# Fitting an antibody Fv to ferrous iron transport protein A

The surface this binder covers on bacterial ferrous iron transport protein A spans helices, strands and loops, with hydrophobic side chains set among charged ones. All structures here are computed, and every effect comes from comparing predicted interfaces, with nothing measured.

Target: MTPLSNLPAGKSCIVQQLNGGHGFAARLAVLGFTVGTEITIIQNYGHGPVLVNIRGARVALGRGEATKIQVNPS

Starting Fv: VH: QVQLVQSGAEVKKPGASVKVSCRASGYTFTDYAMHWVRQAPGQGLEWMGWSLPKYDITNYTQKFQGRVTLTTDTSINTAYMELSRLRPDDTAVYYCARGSGIKDNLNPMGPWGQGTLVTVSS VL: QSVLTQPPSASGSPGQSVTISCTGTSNDDDDDDGVSWYQHHPGKAPKLMIYEDSKRPSGVPDRFSGSKSGNTASLTVSGLQAEDEADYYCNSPGFLARIVFGGGTKLTVL

A model of the two together, with the target as the first chain:
Amino acid sequence: MTPLSNLPAGKSCIVQQLNGGHGFAARLAVLGFTVGTEITIIQNYGHGPVLVNIRGARVALGRGEATKIQVNPS
Amino acid sequence: QVQLVQSGAEVKKPGASVKVSCRASGYTFTDYAMHWVRQAPGQGLEWMGWSLPKYDITNYTQKFQGRVTLTTDTSINTAYMELSRLRPDDTAVYYCARGSGIKDNLNPMGPWGQGTLVTVSS
Amino acid sequence: QSVLTQPPSASGSPGQSVTISCTGTSNDDDDDDGVSWYQHHPGKAPKLMIYEDSKRPSGVPDRFSGSKSGNTASLTVSGLQAEDEADYYCNSPGFLARIVFGGGTKLTVL
Repeated sequence: MTPLSNLPAGKSCIVQQLNGGHGFAARLAVLGFTVGTEITIIQNYGHGPVLVNIRGARVALGRGEATKIQVNPS
Repeated sequence: QVQLVQSGAEVKKPGASVKVSCRASGYTFTDYAMHWVRQAPGQGLEWMGWSLPKYDITNYTQKFQGRVTLTTDTSINTAYMELSRLRPDDTAVYYCARGSGIKDNLNPMGPWGQGTLVTVSS
Repeated sequence: QSVLTQPPSASGSPGQSVTISCTGTSNDDDDDDGVSWYQHHPGKAPKLMIYEDSKRPSGVPDRFSGSKSGNTASLTVSGLQAEDEADYYCNSPGFLARIVFGGGTKLTVL
């Protein structure tokens, strides 16, 4: 299990856990960030937002938010 | 030299839509975010949204979700902001502003366009 | 949603220093967040004065300085000049990389 913010562009992963408060988890769940969902990294330069594809939607995450999403690399 | 040139002032009636253009020059258009910010009379700056032309990604403040559409045309280096269902309190100067490069934080904005006054009145 | 709070006004005499605060700058993670400051004269486009908490763009005088401590960012304008009379806004990233502006501070040079 690793933070989403550690994965490079092109990597896929599966959501395992959200390490924020209940409000954080609820807001991200609306966008499909729930346990078992596949995420693909569109771009991650190690600085700035992490760009991801989730359920066919392209979403930008703040780096702090991406760090709170724990995943298993596929 | 980087320039952002916006379309001219518009007068609209409530319920109409407006589409403001922002033509960019002097840089690689797809390497940078484009922000839209407005200022109503007597009010502060209000961030509306950004677009990332390279990835076709957009983001909006929740207040404008459902009424604002941000698009880009990379063949003519132009960004567009369309605001629908206009209300009198949408009267404002609308700015485009170039963000940081897509490899950086999106927060810093500059340069800015000259602004476009949109007046919404009965 | 994040809120950035600035005093509505500030003032000083020519040659003095004035500091404008911006509170609420952190979301849950400050490591990637940078505060920017903008000067806005009526009738002109805003101008970036400070980015990444304390960096000055080329062409901005060194009498403009920025700092951040905890969830409060500060813009200090030293050696006040009449041309510094303007509105000043802070901003920072919020949830999902959305941008939040402070309410603005009207700086008056007496």

Numbering is sequential along each chain. Binder residues are marked heavy or light, and unmarked residues are the target's.

## The Tyr45 loop and the light-chain contacts

The first candidate is heavy Lys103Tyr, in CDR-H3, where the lysine rests against Tyr45. The change is predicted to weaken binding. Tyrosine keeps that contact and adds a backbone hydrogen bond to His47, but light Asp32 stops packing against Arg63, so the ring may shift the fit.

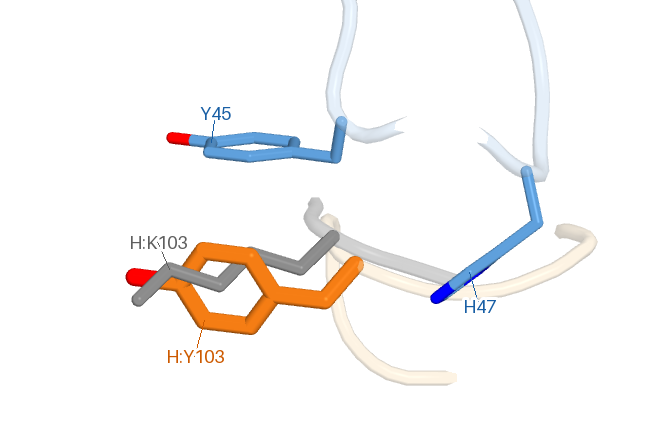
Heavy Lys103Tyr beside Tyr45 and His47, with the old side chain gray, the new one orange and target residues blue. Dashes in these pictures mark polar contacts in a single prediction; only those that persist from model to model count as bonds in the text.

Heavy Lys103Leu replaces the same lysine at Tyr45. Predicted binding worsens. Leucine also touches Tyr45 and bonds to His47 through its backbone, so the contacts don't explain the loss.

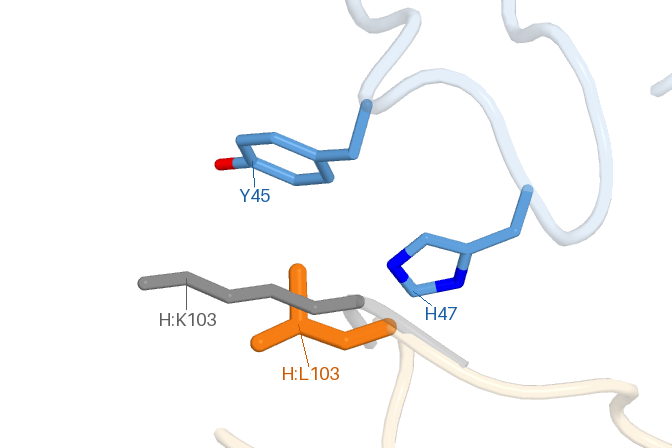
Heavy Lys103Leu with Tyr45 and His47.

Light Asp28Trp + Gly94Thr alters residues that graze Lys68 and Glu65, respectively. Computed binding is essentially unaltered, and the parent sequence stays. Tryptophan finds no steady partner and threonine still only grazes Glu65, suggesting both sit at the margin.

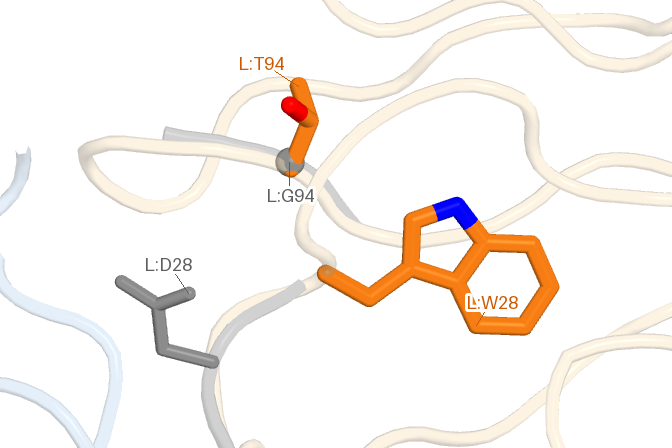
Light Asp28Trp + Gly94Thr, with the old binder laid onto the new pose and no target residue close enough to draw.

Heavy Lys103Gly + light Ala97Gln changes the lysine at Tyr45 and a CDR-L3 alanine that brushes Pro49, Gly62 and Glu65. This candidate is predicted to outperform the parent sequence and replaces it. Glycine makes the backbone bond to His47, while glutamine packs against Pro49 and Gly62. Light Asp29, Phe95 and Leu96 gain Phe24, Leu31 and Val59, respectively, though light Asp32 loses its Arg63 salt bridge. The light chain seems to reseat, but neither change can be credited alone.

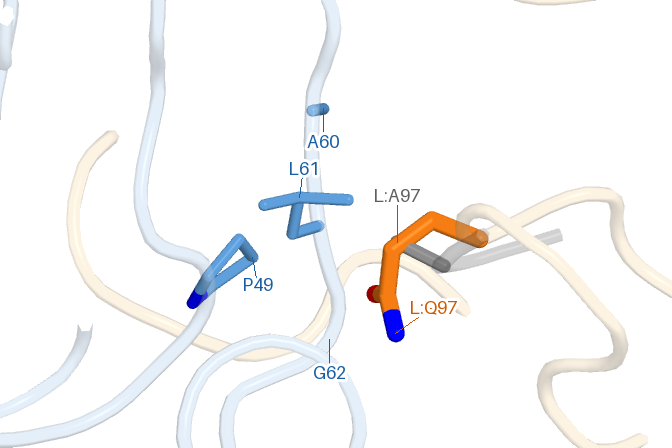
Light Ala97Gln with Pro49, Ala60, Leu61 and Gly62.

## The helices facing CDR-L1 and CDR-L3

Light Asp29Ser removes an aspartate that touches Phe24 and whose backbone bonds to Lys68. The modeled complex is about as stable as before, and the change is not kept. Serine makes no steady contact, but light Asp28 takes over at Phe24, which may compensate.

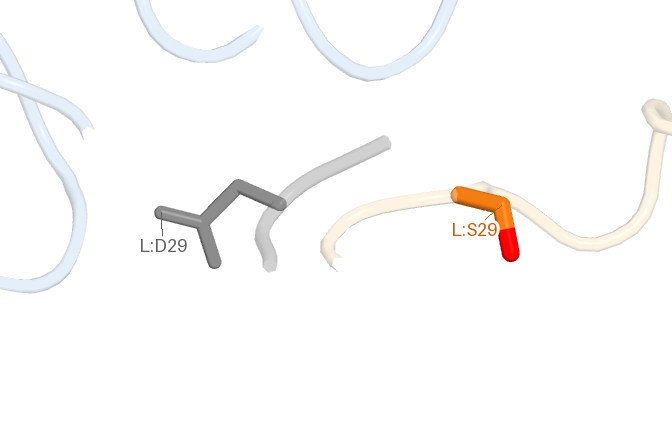
Light Asp29Ser, with the old binder laid onto the new pose and no target residue near enough to show.

In heavy Asp104Trp + light Leu96Trp, the aspartate skims His47, Gly48 and Pro49, while the leucine packs against Leu31 and Val59 and bonds to Glu65 through its backbone. The pair strongly disfavors predicted binding. The heavy tryptophan packs on His47 and the light one adds Leu61, while light Asp29 loses Phe24. Either ring may be too bulky despite the added contacts.

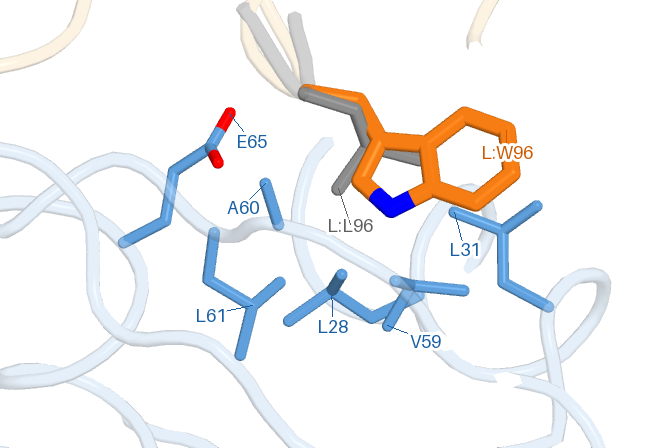
Light Leu96Trp among Leu28, Leu31, Val59, Leu61 and Glu65.

Light Leu96Lys changes only that leucine at Leu31 and Val59. It is predicted to weaken binding sharply. No reliable pose emerges, plausibly because a charge is costly to bury in this hydrophobic patch.

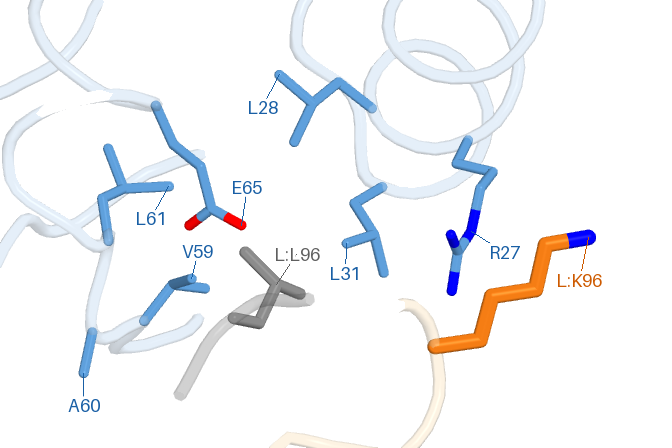
Light Leu96Lys laid onto the parent sequence's pose, near Leu28, Leu31, Val59 and Leu61.

Next is heavy Trp50Phe + Asp104Asn with light Gly94Asp + Gln97Tyr. The tryptophan covers Ala60, the glutamine meets Pro49 and Gly62, and the other two make only glancing contact. Modeled binding worsens. Tyrosine adds Ala60, but the smaller phenylalanine scarcely reaches it, and light Leu96 loses Val59. Thinner hydrophobic packing is one possible cause.

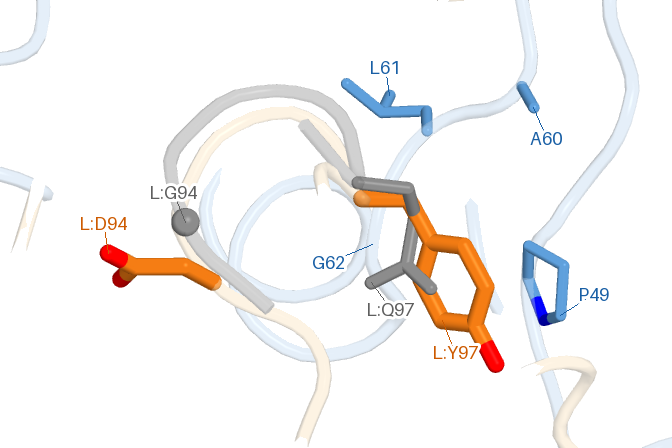
Light Gln97Tyr + Gly94Asp with Pro49, Ala60, Leu61 and Gly62.

Light Asp29Glu + Asp31Ser changes the aspartate at Phe24 and Lys68, and another that hydrogen-bonds to the Gly64 backbone and forms a salt bridge with Lys68. The computed result is about the same binding, so the parent sequence stands. Glutamate touches Lys68, while serine has no steady contact. That salt bridge appears dispensable, perhaps because water competes for it.

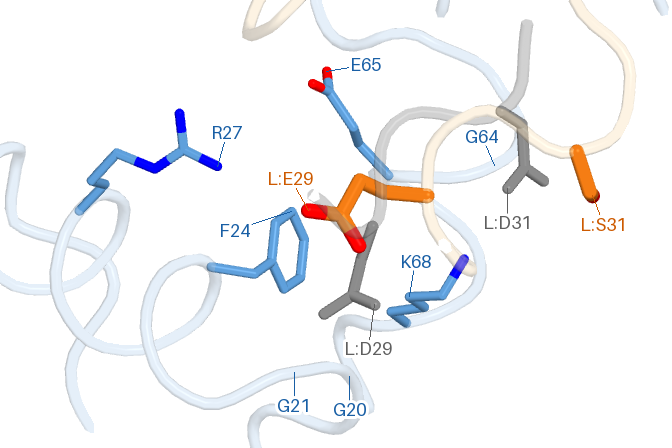
Light Asp29Glu + Asp31Ser near Phe24, Gly64, Glu65 and Lys68.

## The strands under CDR-H2 and their surroundings

Heavy Leu52Trp + Lys54Glu + Tyr55Thr + Ile57Lys rewrites much of CDR-H2. The leucine, tyrosine and isoleucine all pack on Leu51, and the lysine brushes Tyr45. The tyrosine also reaches Ile42, Gln43 and Arg58, and the isoleucine Arg58. This candidate is predicted to do far worse than the parent sequence. Its pose is uncertain, though disrupted packing around Leu51 and a positive charge near Arg58 are reasonable suspects.

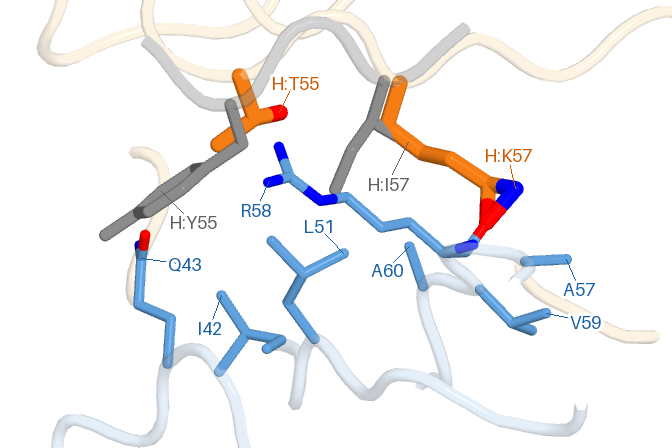
Heavy Tyr55Thr + Ile57Lys with Gln43, Leu51 and Arg58.

Heavy Asp56Glu + Ile57Tyr comes with light Asp31Gly + Gln97Ala. Heavy Asp56 has no steady partner, the isoleucine touches Leu51 and Arg58, light Asp31 holds Gly64 and Lys68, and the glutamine meets Pro49 and Gly62. In the model, the complex is greatly destabilized. Tyrosine reaches Val59 and Ala60, but heavy Leu52 loses Leu51, and the small light-chain replacements give up their packing. Crowding by the ring, lost light-chain support or both could be responsible.

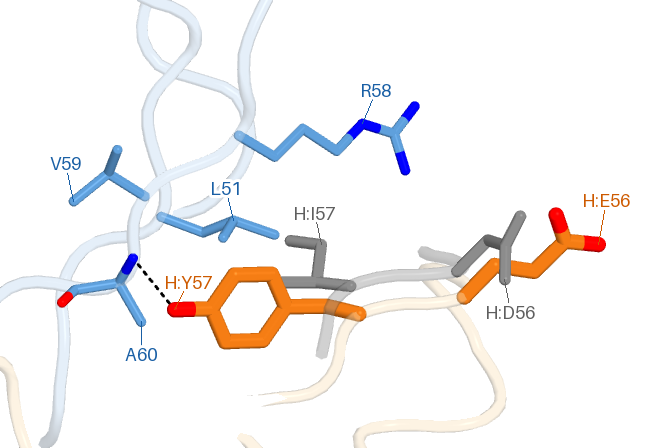
Heavy Ile57Tyr + Asp56Glu with Leu51, Arg58, Val59 and Ala60.

Heavy Tyr55Asn with light Asp31Ser + Leu96Ile + Gln97Glu alters contacts at Ile42, Gln43 and Leu51 on the heavy side, and at Lys68, Leu31, Val59 and Pro49 on the light. The combination disfavors predicted binding. Asparagine retains only the backbone bond to Arg58 and serine loses contact, while isoleucine preserves the leucine's contacts and glutamate adds Ala60. Lost Leu51 packing may matter, as may the new charge at light 97.

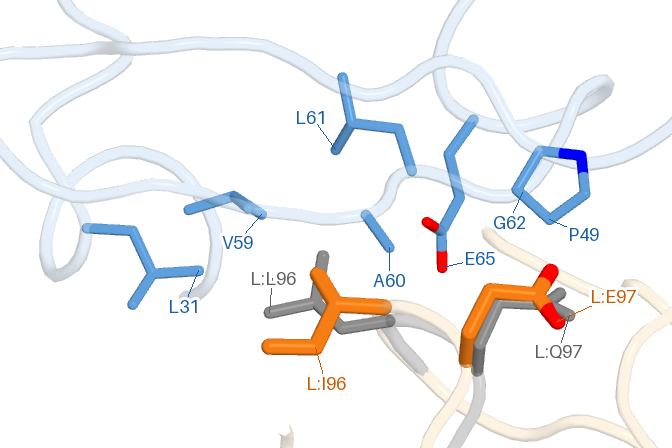
Light Leu96Ile + Gln97Glu with Leu31, Pro49, Val59, Ala60 and Gly62.

Heavy Ile57Met changes only the isoleucine at Leu51 and Arg58. It is predicted to strengthen binding and joins the parent sequence. Methionine keeps both contacts and extends to Val59 and Ala60. Tyrosine reached these too, but a flexible, unbranched chain probably fits without pushing heavy Leu52 off Leu51.

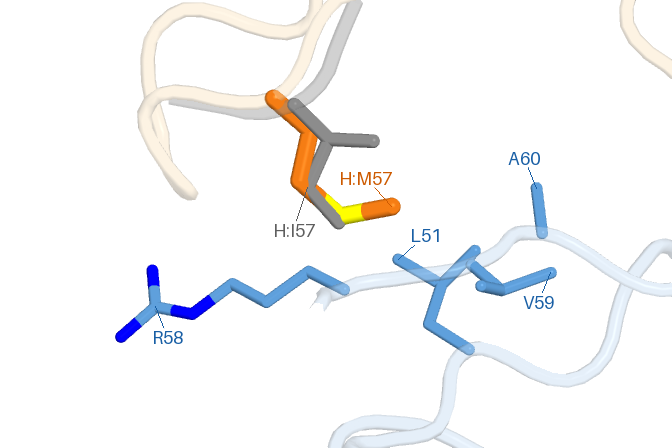
Heavy Ile57Met along Leu51, Arg58, Val59 and Ala60.

Heavy Tyr55Glu + Asp56Glu is paired with light Asp28Pro + Leu96Ile. The tyrosine contacts Ile42, Gln43, Leu51 and Arg58, neither aspartate has a steady partner, and the leucine now touches Leu31 and bonds to Glu65. Predicted binding improves, and all four changes carry forward. Heavy Glu55 keeps Leu51 and the Arg58 backbone bond, heavy Glu56 grazes Arg58, and isoleucine regains Val59. Light Asn27 and Asp29 gain hydrogen bonds to Glu65 and Lys68, respectively. Proline may organize CDR-L1 and the glutamates may complement Arg58, but no change is isolated.

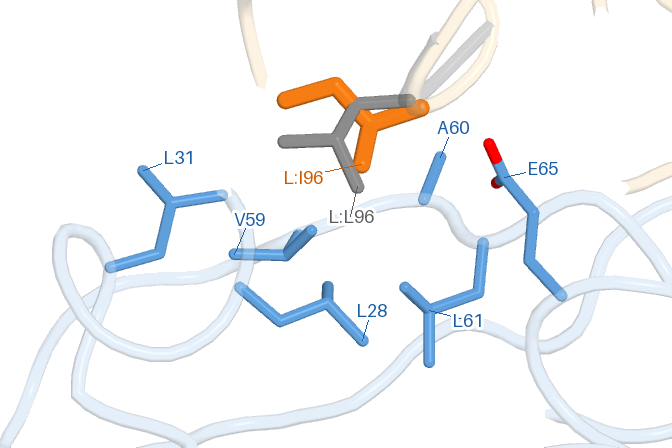
Light Leu96Ile among Leu28, Leu31, Val59, Leu61 and Glu65.

## The His47 loop and the Phe24 helix

In heavy Gly103Leu + Asp104His with light Asp29Asn + Phe95Asp, the glycine bonds to His47 and its neighbor skims Gly48 and Pro49. Light Asp29 engages Phe24, Glu65 and Lys68, and the phenylalanine lies across Phe24, Arg27, Leu28 and Leu31. Computed binding is much weaker, and the parent sequence stays. With no dependable pose, the cause is unclear, but putting a charge on that largely hydrophobic helix face is a likely contributor.

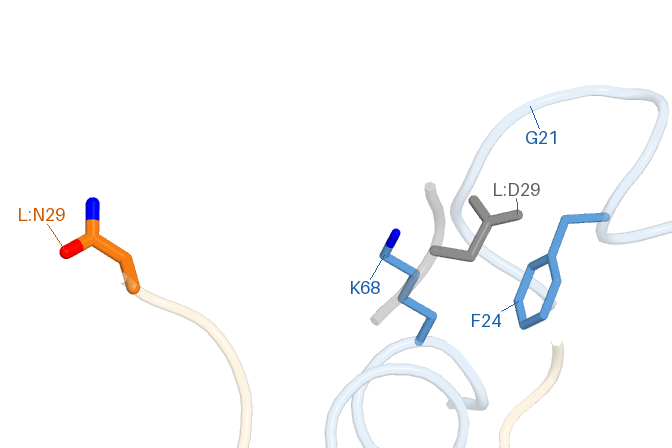
Light Asp29Asn laid onto the parent sequence's pose, near Gly21, Phe24 and Lys68.

## What this surface asks for

The best design carries heavy Tyr55Glu + Asp56Glu + Ile57Met + Lys103Gly and light Asp28Pro + Leu96Ile + Ala97Gln. It is predicted to bind far better than the start, with a confidently modeled interface.

Its sequence: VH: QVQLVQSGAEVKKPGASVKVSCRASGYTFTDYAMHWVRQAPGQGLEWMGWSLPKEEMTNYTQKFQGRVTLTTDTSINTAYMELSRLRPDDTAVYYCARGSGIGDNLNPMGPWGQGTLVTVSS VL: QSVLTQPPSASGSPGQSVTISCTGTSNPDDDDDGVSWYQHHPGKAPKLMIYEDSKRPSGVPDRFSGSKSGNTASLTVSGLQAEDEADYYCNSPGFIQRIVFGGGTKLTVL

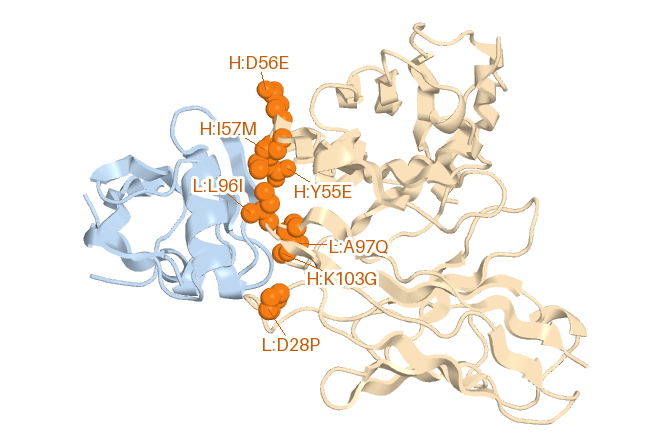
The whole complex, with the target pale blue, the binder pale orange and side chains that differ from the start as orange spheres.

The predictions favor hydrophobic coverage of two patches. The strands around Leu51 and Ala60 take heavy Trp50, Leu52 and Ile102, plus a flexible methionine at heavy 57, the only gain traced to a single change. The patch from Phe24 to Leu31 and across to Val59 takes an aromatic at light 95 and a medium aliphatic residue at light 96.

Around these, the favored design has glycine at heavy 103 by His47, glutamine at light 97 on Pro49, glutamates near Arg58, and polar CDR-L1 residues at Glu65 and Lys68. Individual CDR-L1 aspartates appear replaceable.

The predictions argue against lysine at light 96 and against tyrosine or leucine replacing the lysine at heavy 103. Evidence from combined changes also cautions against large rings at heavy 57 or light 96 and a charge at light 95.